Scientist: A lone tryptophan stands out on the helical face of our target, the small subunit of exodeoxyribonuclease 7 from Actinomycetes.

The target sequence is: MANETTSTPSETPDLSHLGYEQARDELMDVVRRLETGGLTLEESLAAWERGEALAKHCQAKLDGARARLDAAIGAGNGSGNGNSNGDEG

The starting minibinder, 88 residues long, is: SPMERALTEILEKLRGAKTSREFRRILSALLRLAEATGDPTVEVMALAAFLAVLGEKMLVENGAPEGDIRRAYERAARIIRDTIRALQ

The two are predicted to dock like this:
């Protein structure tokens, strides 16, 4: 029965492993939970904060994809530019 | 554009919403609008604006300091403006 779960689970690393679609699906779930109601204030605040983190994560992923596209289009000068820099997002 | 007007109207209605039924209707409208854009950046930004307005309302409901409420409002307004710019 022992648990470490009583520790503060202020972990944002979960998001670093989520792909865009997974994060978007979770964002939708957060929005629907908050809309449905029935959460305590603490639960609502936690869900809202996670939703904001998910939204930022999604935006960073999309911004990274756009930056890679822009770099590929603008890199006509360098032949063989299979640039991988865009992964950082 | 028609899309920009629709987004603006949806998010203004969210600011006035007070019941779960109203929130559900507004969320459904937002999801339809987002699906119609076909642009995932706009979709995510619109959802972020929705969350920012929900956060503002939660702060109001719980008697948060006026400064925190004002910051939440300004954040939502910024996200809304950025979303509208992305539609252009």
């Amino acid at each position: 029965m022992a648990n470490e779960t009583t520790s503060t689970p202020s972990e944002t690393p979960d998001l670093s492993h989520l792909g865009y679609e997974q994060a978007r699906d979770e964002l939708m779930d957060v929005v629907r939970r908050l809309e449905t109601g029935g959460l305590t204030l603490e639960e609502s605040l936690a869900a809202w904060e996670r939703g904001e983190a998910l939204a930022k994560h999604c935006q960073a992923k999309l911004d990274g994809a756009r930056a890679r596209l822009d770099a590929a289009i603008g890199a006509g000068n360098g032949s063989g530019n299979g640039n991988s820099n865009g992964d950082e997002g | 554009s028609p899309m920009e007007r629709a987004l603006t109207e949806i998010l203004e209605k969210l600011r006035g919403a007070k019941t779960s039924r109203e929130f559900r209707r507004i969320l459904s409208a937002l999801l339809r609008l987002a699906e119609a854009t076909g642009d995932p950046t706009v979709e995510v930004m619109a959802l972020a604006a929705f969350l920012a307005v929900l956060g503002e309302k939660m702060l109001v409901e719980n008697g948060a300091p006026e400064g925190d409420i004002r910051r939440a409002y300004e954040r939502a307004a910024r996200i809304i403006r950025d979303t509208i710019r992305a539609l252009q």

Colleague: That is the target's Trp48, which faces the binder's third helix. All structures and effects here come from comparing computed models, and none is measured.

Scientist: In the first round, is binding lost with Ser20→His and Leu51→Lys in the binder?

Colleague: Yes, predicted binding declines sharply, with no reliable pose. Ser20, in helix 2, has no steady target contact. Leu51, in helix 3, nestles against the target's Val31, Trp48 and Gly51, with a backbone hydrogen bond to Trp48. Lysine is the likelier culprit, though this pair cannot prove it.

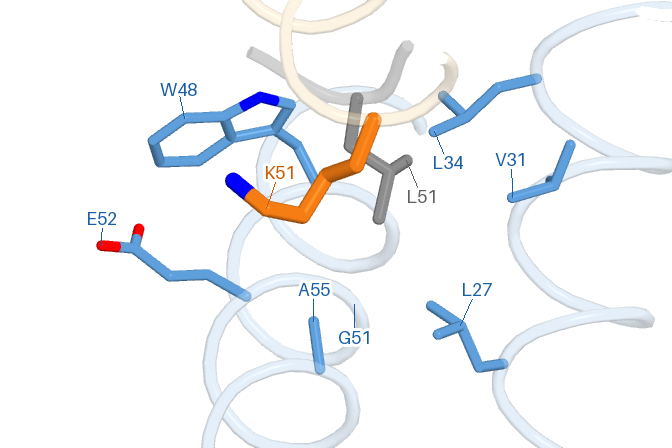
Leu51→Lys near the target's Val31, Trp48 and Gly51, with the old side chain gray, the new one orange and target residues blue. Each close-up shows one of several predicted models, with close polar atoms joined by dashes; the description keeps to bonds found in a majority of the models.

Scientist: Does Leu51→Lys alone give the target a stronger partner than the starting design?

Colleague: No, a far weaker one is predicted, again without a dependable pose. This mutation is enough by itself, probably because burying a charge among nonpolar groups means stripping away its water.

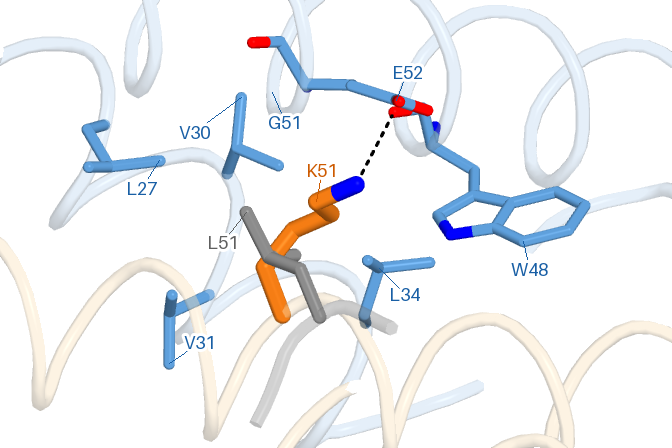
Leu51→Lys beside the target's Val31, Leu34 and Trp48.

Scientist: Assess whether Glu43→Ala damages binding.

Colleague: It does; modelled binding suffers and the pose becomes uncertain. Glu43, in helix 3, forms a salt bridge with the target's Arg24. Alanine cannot, which may matter in this design.

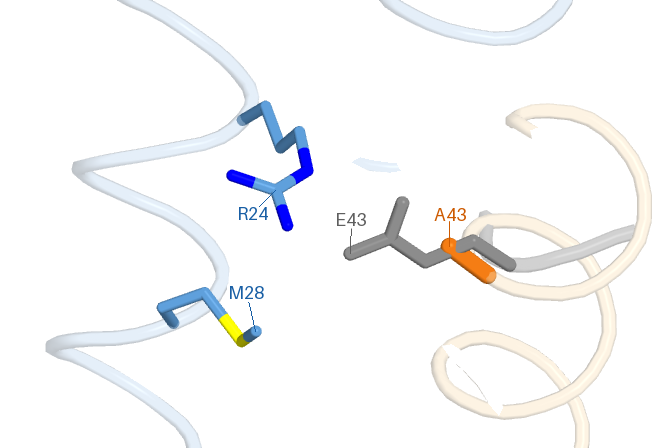
Glu43→Ala, laid onto the earlier pose, near the target's Arg24 and Met28.

Scientist: Is binding lost with Val44→Asp and Met58→Leu?

Colleague: Yes, it is expected to fall steeply, and no convincing pose emerges. Along helix 3, Val44 rests on the target's Tyr20, Ala55, Cys58 and Leu62, and Met58 on its Ser44, Leu45 and Trp48. Aspartate seems ill suited to that first, greasy patch, but either mutation could contribute.

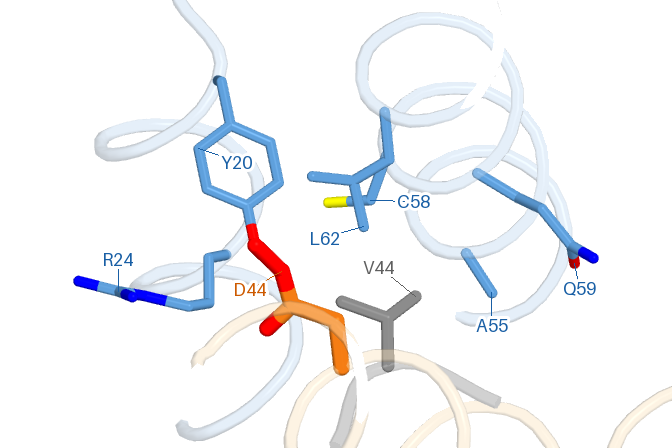
Val44→Asp among the target's Tyr20, Ala55, Cys58 and Leu62.

Scientist: Would Arg24→Lys with Leu51→Arg make a stronger partner?

Colleague: No, a weaker one in the prediction, with no trustworthy pose. The binder's Arg24, in helix 2, has no steady contact, so suspicion falls on another charge replacing leucine beside the target's Trp48.

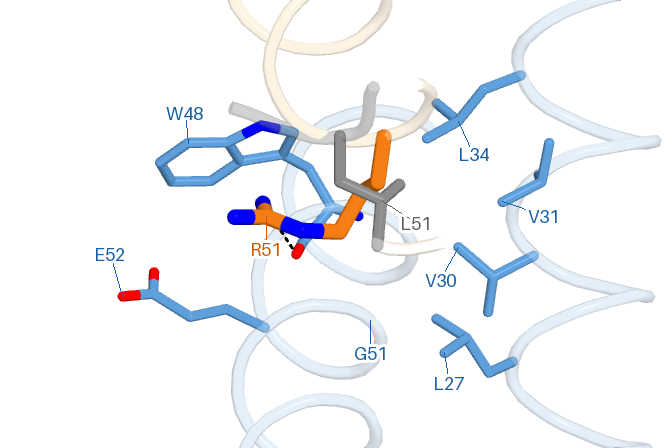
Leu51→Arg near the target's Val31, Trp48 and Glu52.

Scientist: Tell me whether Ala86→Arg harms binding.

Colleague: It doesn't; predicted binding improves, and this becomes the current lead. Ala86, late in helix 4, makes no lasting contact. Arginine reaches the target's Asp63, and that salt bridge plausibly explains the gain.

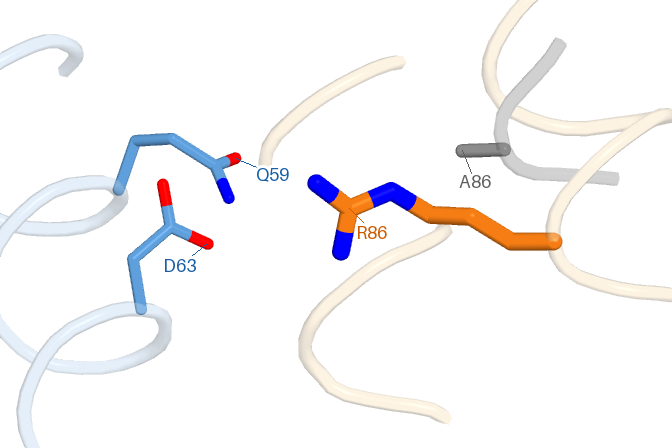
Ala86→Arg with the target's Gln59 and Asp63.

Scientist: Do we lose binding with Thr41→Glu and Lys57→Met?

Colleague: No, the model shows a large gain, so both helix 3 mutations are kept. Thr41 only grazes the target's Leu62, while the glutamate sits near its Asp63, a like charge. Neither residue at 57 holds a contact, and the binder's Met58 loses touch with the target's Leu45. The contacts don't explain this gain.

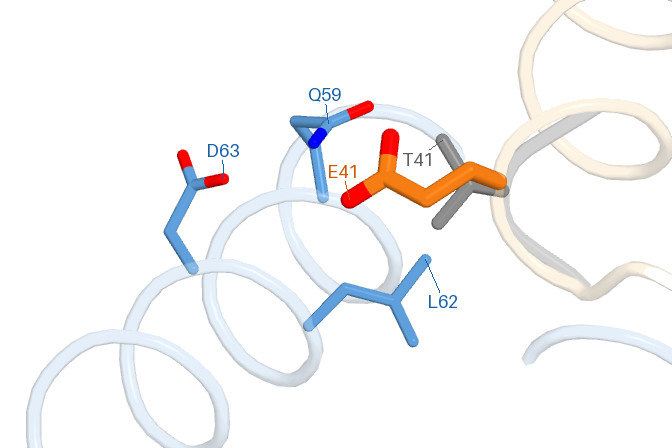
Thr41→Glu near the target's Gln59, Leu62 and Asp63.

Scientist: Could you check whether Glu56→His with Arg75→Lys gives a stronger partner than the current lead?

Colleague: Yes, a stronger one is predicted, and both carry forward. Position 56, in helix 3, stays out of contact, and lysine in helix 4 keeps arginine's salt bridge to the target's Glu52. The binder's Leu31 now meets the target's Arg32 and Glu35, and Glu43 adds packing against its Arg24, while binder Pro40 and Met58 shed contacts. A shift in seating may be responsible, but neither mutation can claim it alone.

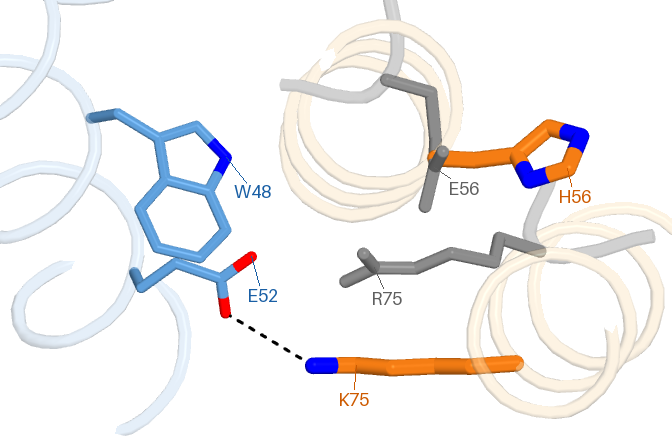
Arg75→Lys and Glu56→His with the target's Trp48 and Glu52.

Scientist: Assess whether Leu51→Lys damages binding in this background.

Colleague: It does; computed binding suffers badly, with no credible pose. Leucine here touches the target's Glu52 as well as Val31, Trp48 and Gly51, yet that nearby acid apparently cannot compensate for burying lysine.

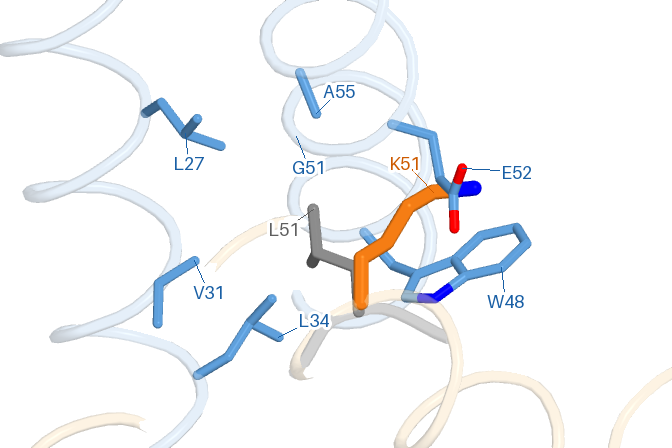
Leu51→Lys, laid onto the earlier pose, near the target's Val31, Trp48 and Glu52.

Scientist: Is binding lost with Leu51→Phe?

Colleague: Yes, it drops heavily in the model. The ring keeps leucine's contacts and adds the target's Leu27, Val30 and Leu34, but the binder's Leu31 leaves target Arg32, and Glu43 leaves target Met28. Extra bulk may disturb the fit, so more contacts need not help.

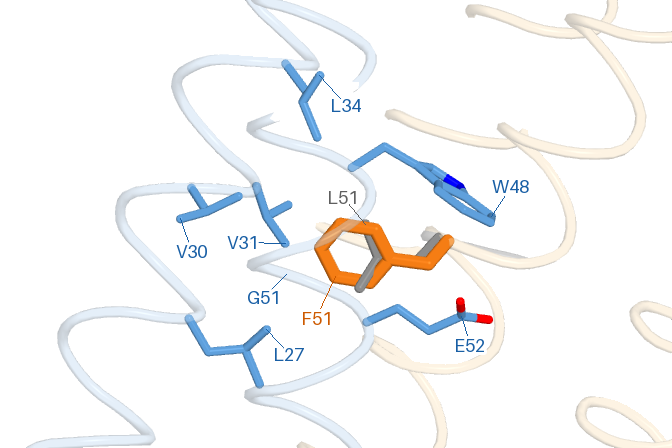
Leu51→Phe among the target's Leu27, Val30, Leu34 and Trp48.

Scientist: Do Glu35→Tyr and Phe50→Ile offer a stronger partner?

Colleague: No, a much weaker one is expected. The binder's Glu35, in helix 2, lies against the target's Met28 and pairs with its Arg32; tyrosine does neither. Phe50, in helix 3, covers the target's Val31, Leu34 and Glu35, while isoleucine reaches only Val31. Either loss could matter.

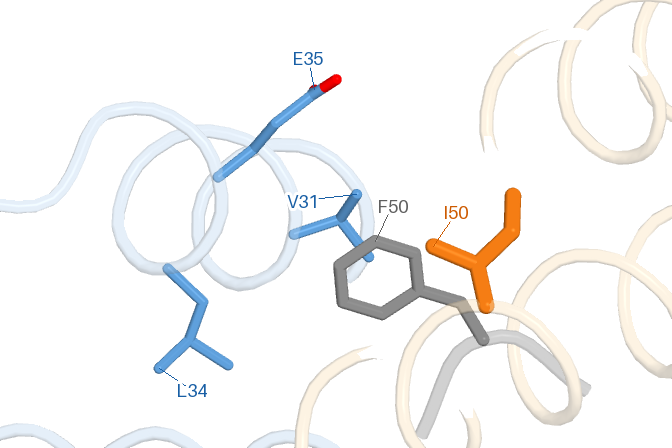
Phe50→Ile beside the target's Val31, Leu34 and Glu35.

Scientist: Judge whether Glu41→Val with Glu43→Ser hurts binding.

Colleague: It doesn't; predicted binding is stable, and the current lead stays. Valine only brushes the target's Leu62, where glutamate packs. Serine gives up the bridge to target Arg24 and scarcely reaches Met28. So that bridge looks dispensable here, unless valine offsets its loss.

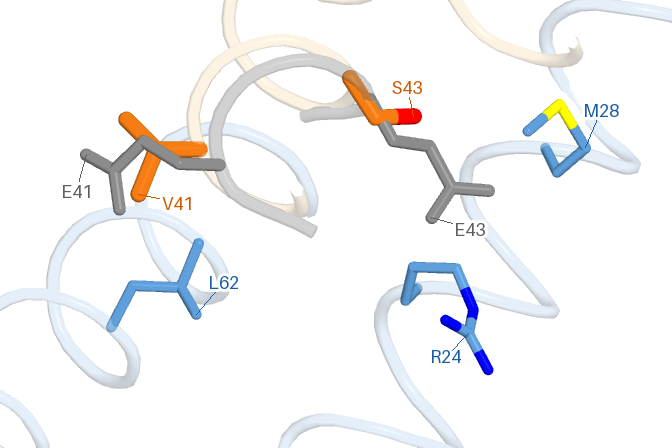
Glu43→Ser and Glu41→Val with the target's Arg24, Met28 and Leu62.

Scientist: Is binding lost with Arg24→Leu and Glu43→Leu?

Colleague: Yes, the predicted decline is large. Binder position 24 gains a contact with the target's Glu35, and Leu43 touches target Arg24 without a salt bridge. The binder's Leu31 and Glu35 both lose packing. Since the serine variant copes without that bridge, a displaced helix 2 may be the better explanation.

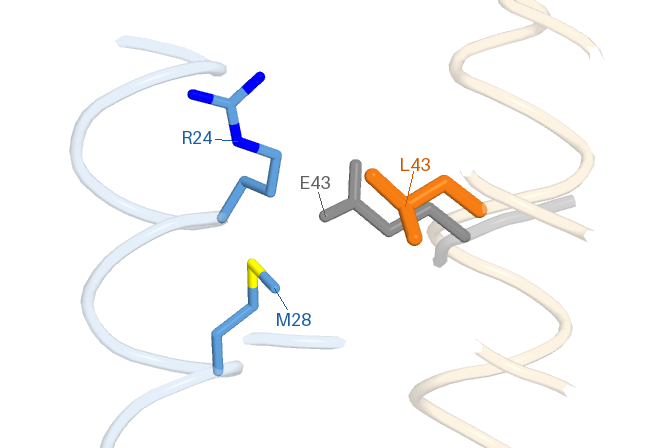
Glu43→Leu near the target's Arg24 and Met28.

Scientist: Does Lys75→Ile give the target a stronger partner?

Colleague: No, an equivalent one by prediction, so lysine stays. Isoleucine loses the salt bridge to the target's Glu52 and makes no steady contact, suggesting that this pairing adds little.

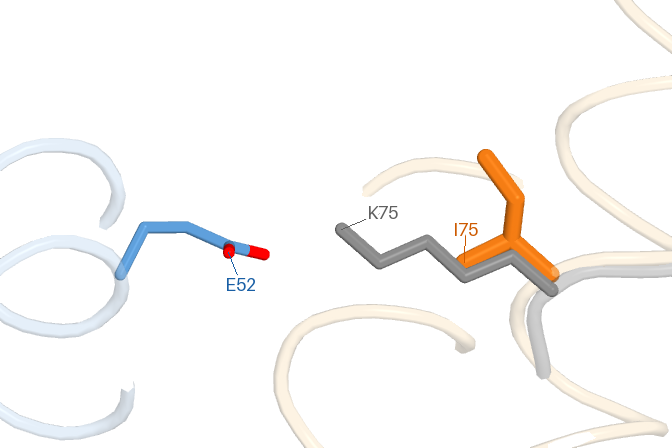
Lys75→Ile beside the target's Glu52.

Scientist: Assess whether Glu35→Tyr with Phe50→Leu damages binding.

Colleague: It does; modelled binding suffers greatly. Tyrosine keeps contact with the target's Met28 this time but still lacks the bridge to Arg32, and leucine reaches only target Val31. Both rounds with Tyr35 also remove the ring at 50, so the effects remain entangled.

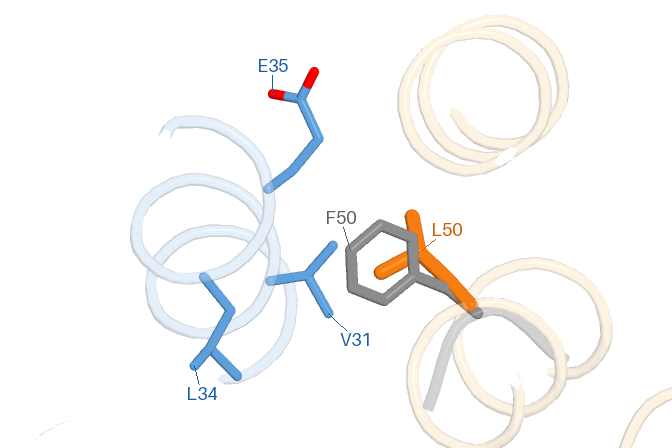
Phe50→Leu near the target's Val31, Leu34 and Glu35.

Scientist: Do we lose binding with Met45→His?

Colleague: No, it's preserved in the model, and the current lead is unchanged. Either side chain at this helix 3 position only skims the target's Gln59, so little seems at stake.

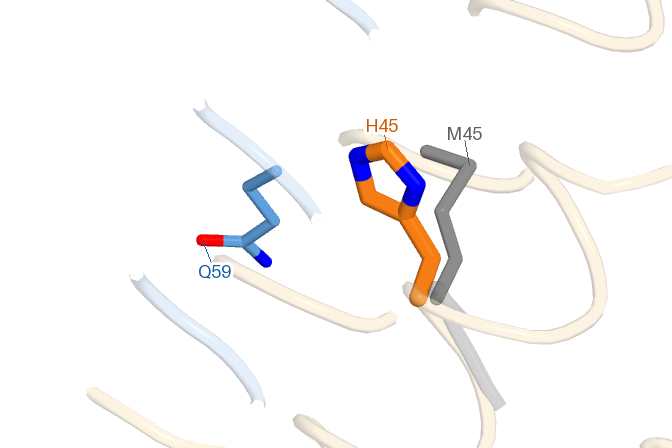
Met45→His beside the target's Gln59.

Scientist: Could you check whether Leu31→Phe with Leu51→Glu makes a stronger partner?

Colleague: No, a far weaker one is predicted, with no reliable pose. Leu31, in helix 2, normally rests on the target's Arg32 and Glu35. Its replacement may contribute, but a buried negative charge at 51, near the target's Glu52, is the more obvious suspect.

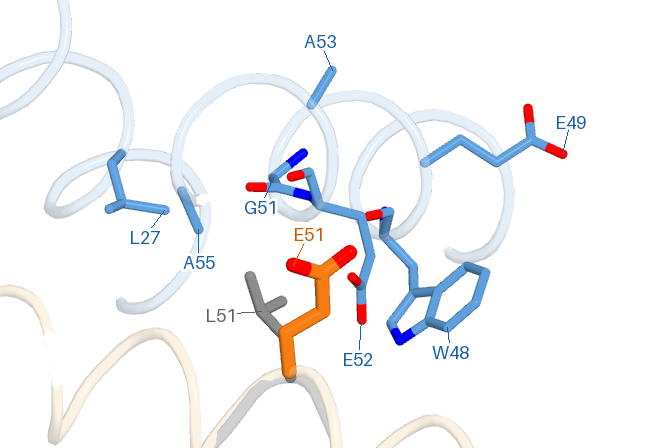
Leu51→Glu, laid onto the earlier pose, near the target's Trp48, Gly51 and Glu52.

Scientist: Tell me whether Leu31→Arg with Ala48→Tyr harms binding.

Colleague: It doesn't; expected binding holds steady, and neither is kept. Arginine trades contact with target Arg32 for Val31 and a salt bridge to target Glu35. In helix 3, tyrosine packs against the target's Glu52 and Ala55, where alanine hardly reaches the surface. Binder Glu43 and Phe50 each lose a contact, perhaps cancelling the gains.

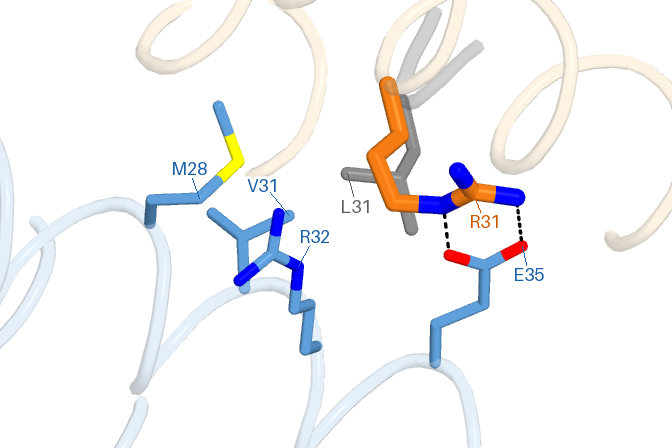
Leu31→Arg among the target's Val31, Arg32 and Glu35.

Scientist: Is binding lost with Ala34→Val and Pro40→Ala?

Colleague: No, it's predicted to be preserved, without displacing the current lead. Valine in helix 2 presses more closely on the target's Met28, while the binder's Glu35 and Glu43 lose it, seemingly an even trade. Position 40, in helix 3, only grazes the target's Tyr20 and Leu62 either way.

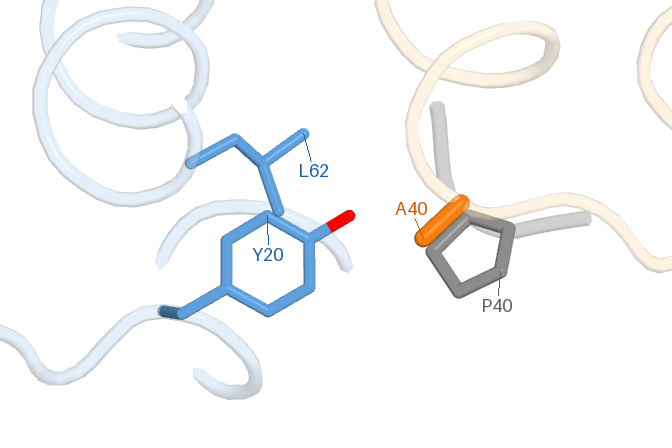
Pro40→Ala near the target's Tyr20 and Leu62.

Scientist: Which design comes out best overall?

Colleague: The one combining Thr41→Glu, Glu56→His, Lys57→Met, Arg75→Lys and Ala86→Arg. It is predicted to bind far better than the start, with a confidently modelled interface.

Its sequence is: SPMERALTEILEKLRGAKTSREFRRILSALLRLAEATGDPEVEVMALAAFLAVLGHMMLVENGAPEGDIRRAYEKAARIIRDTIRRLQ

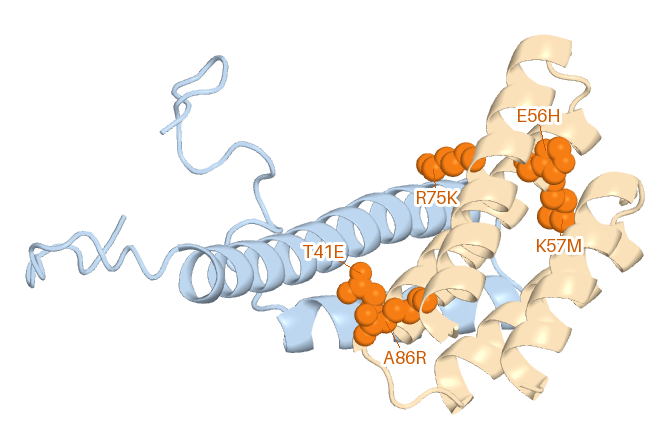
The final complex, with the target pale blue, the binder pale orange and side chains that differ from the start as orange spheres.

Scientist: So what does this target want from a binder?

Colleague: The predictions favor a nonpolar stripe along binder helix 3. The clearest preference is leucine at 51, against the target's Val31, Trp48 and Gly51. Val44 fills the patch by the target's Tyr20 and Leu62, Leu47 covers its Leu27, Met28 and Val31, and Leu54 and Met58 flank its Trp48. Phe50 and the binder's Glu35, paired with target Arg32, are worth retaining, though they only ever change together.

Around the edge, arginine at binder position 86 is favored, although its salt bridge is not among the final contacts. Glutamate at 43 is the safer choice, while positions 40, 45 and 75 appear tolerant. The models argue against charge or a bulky ring at 51, probably against charge at 44, and against adding contacts at the expense of the existing fit.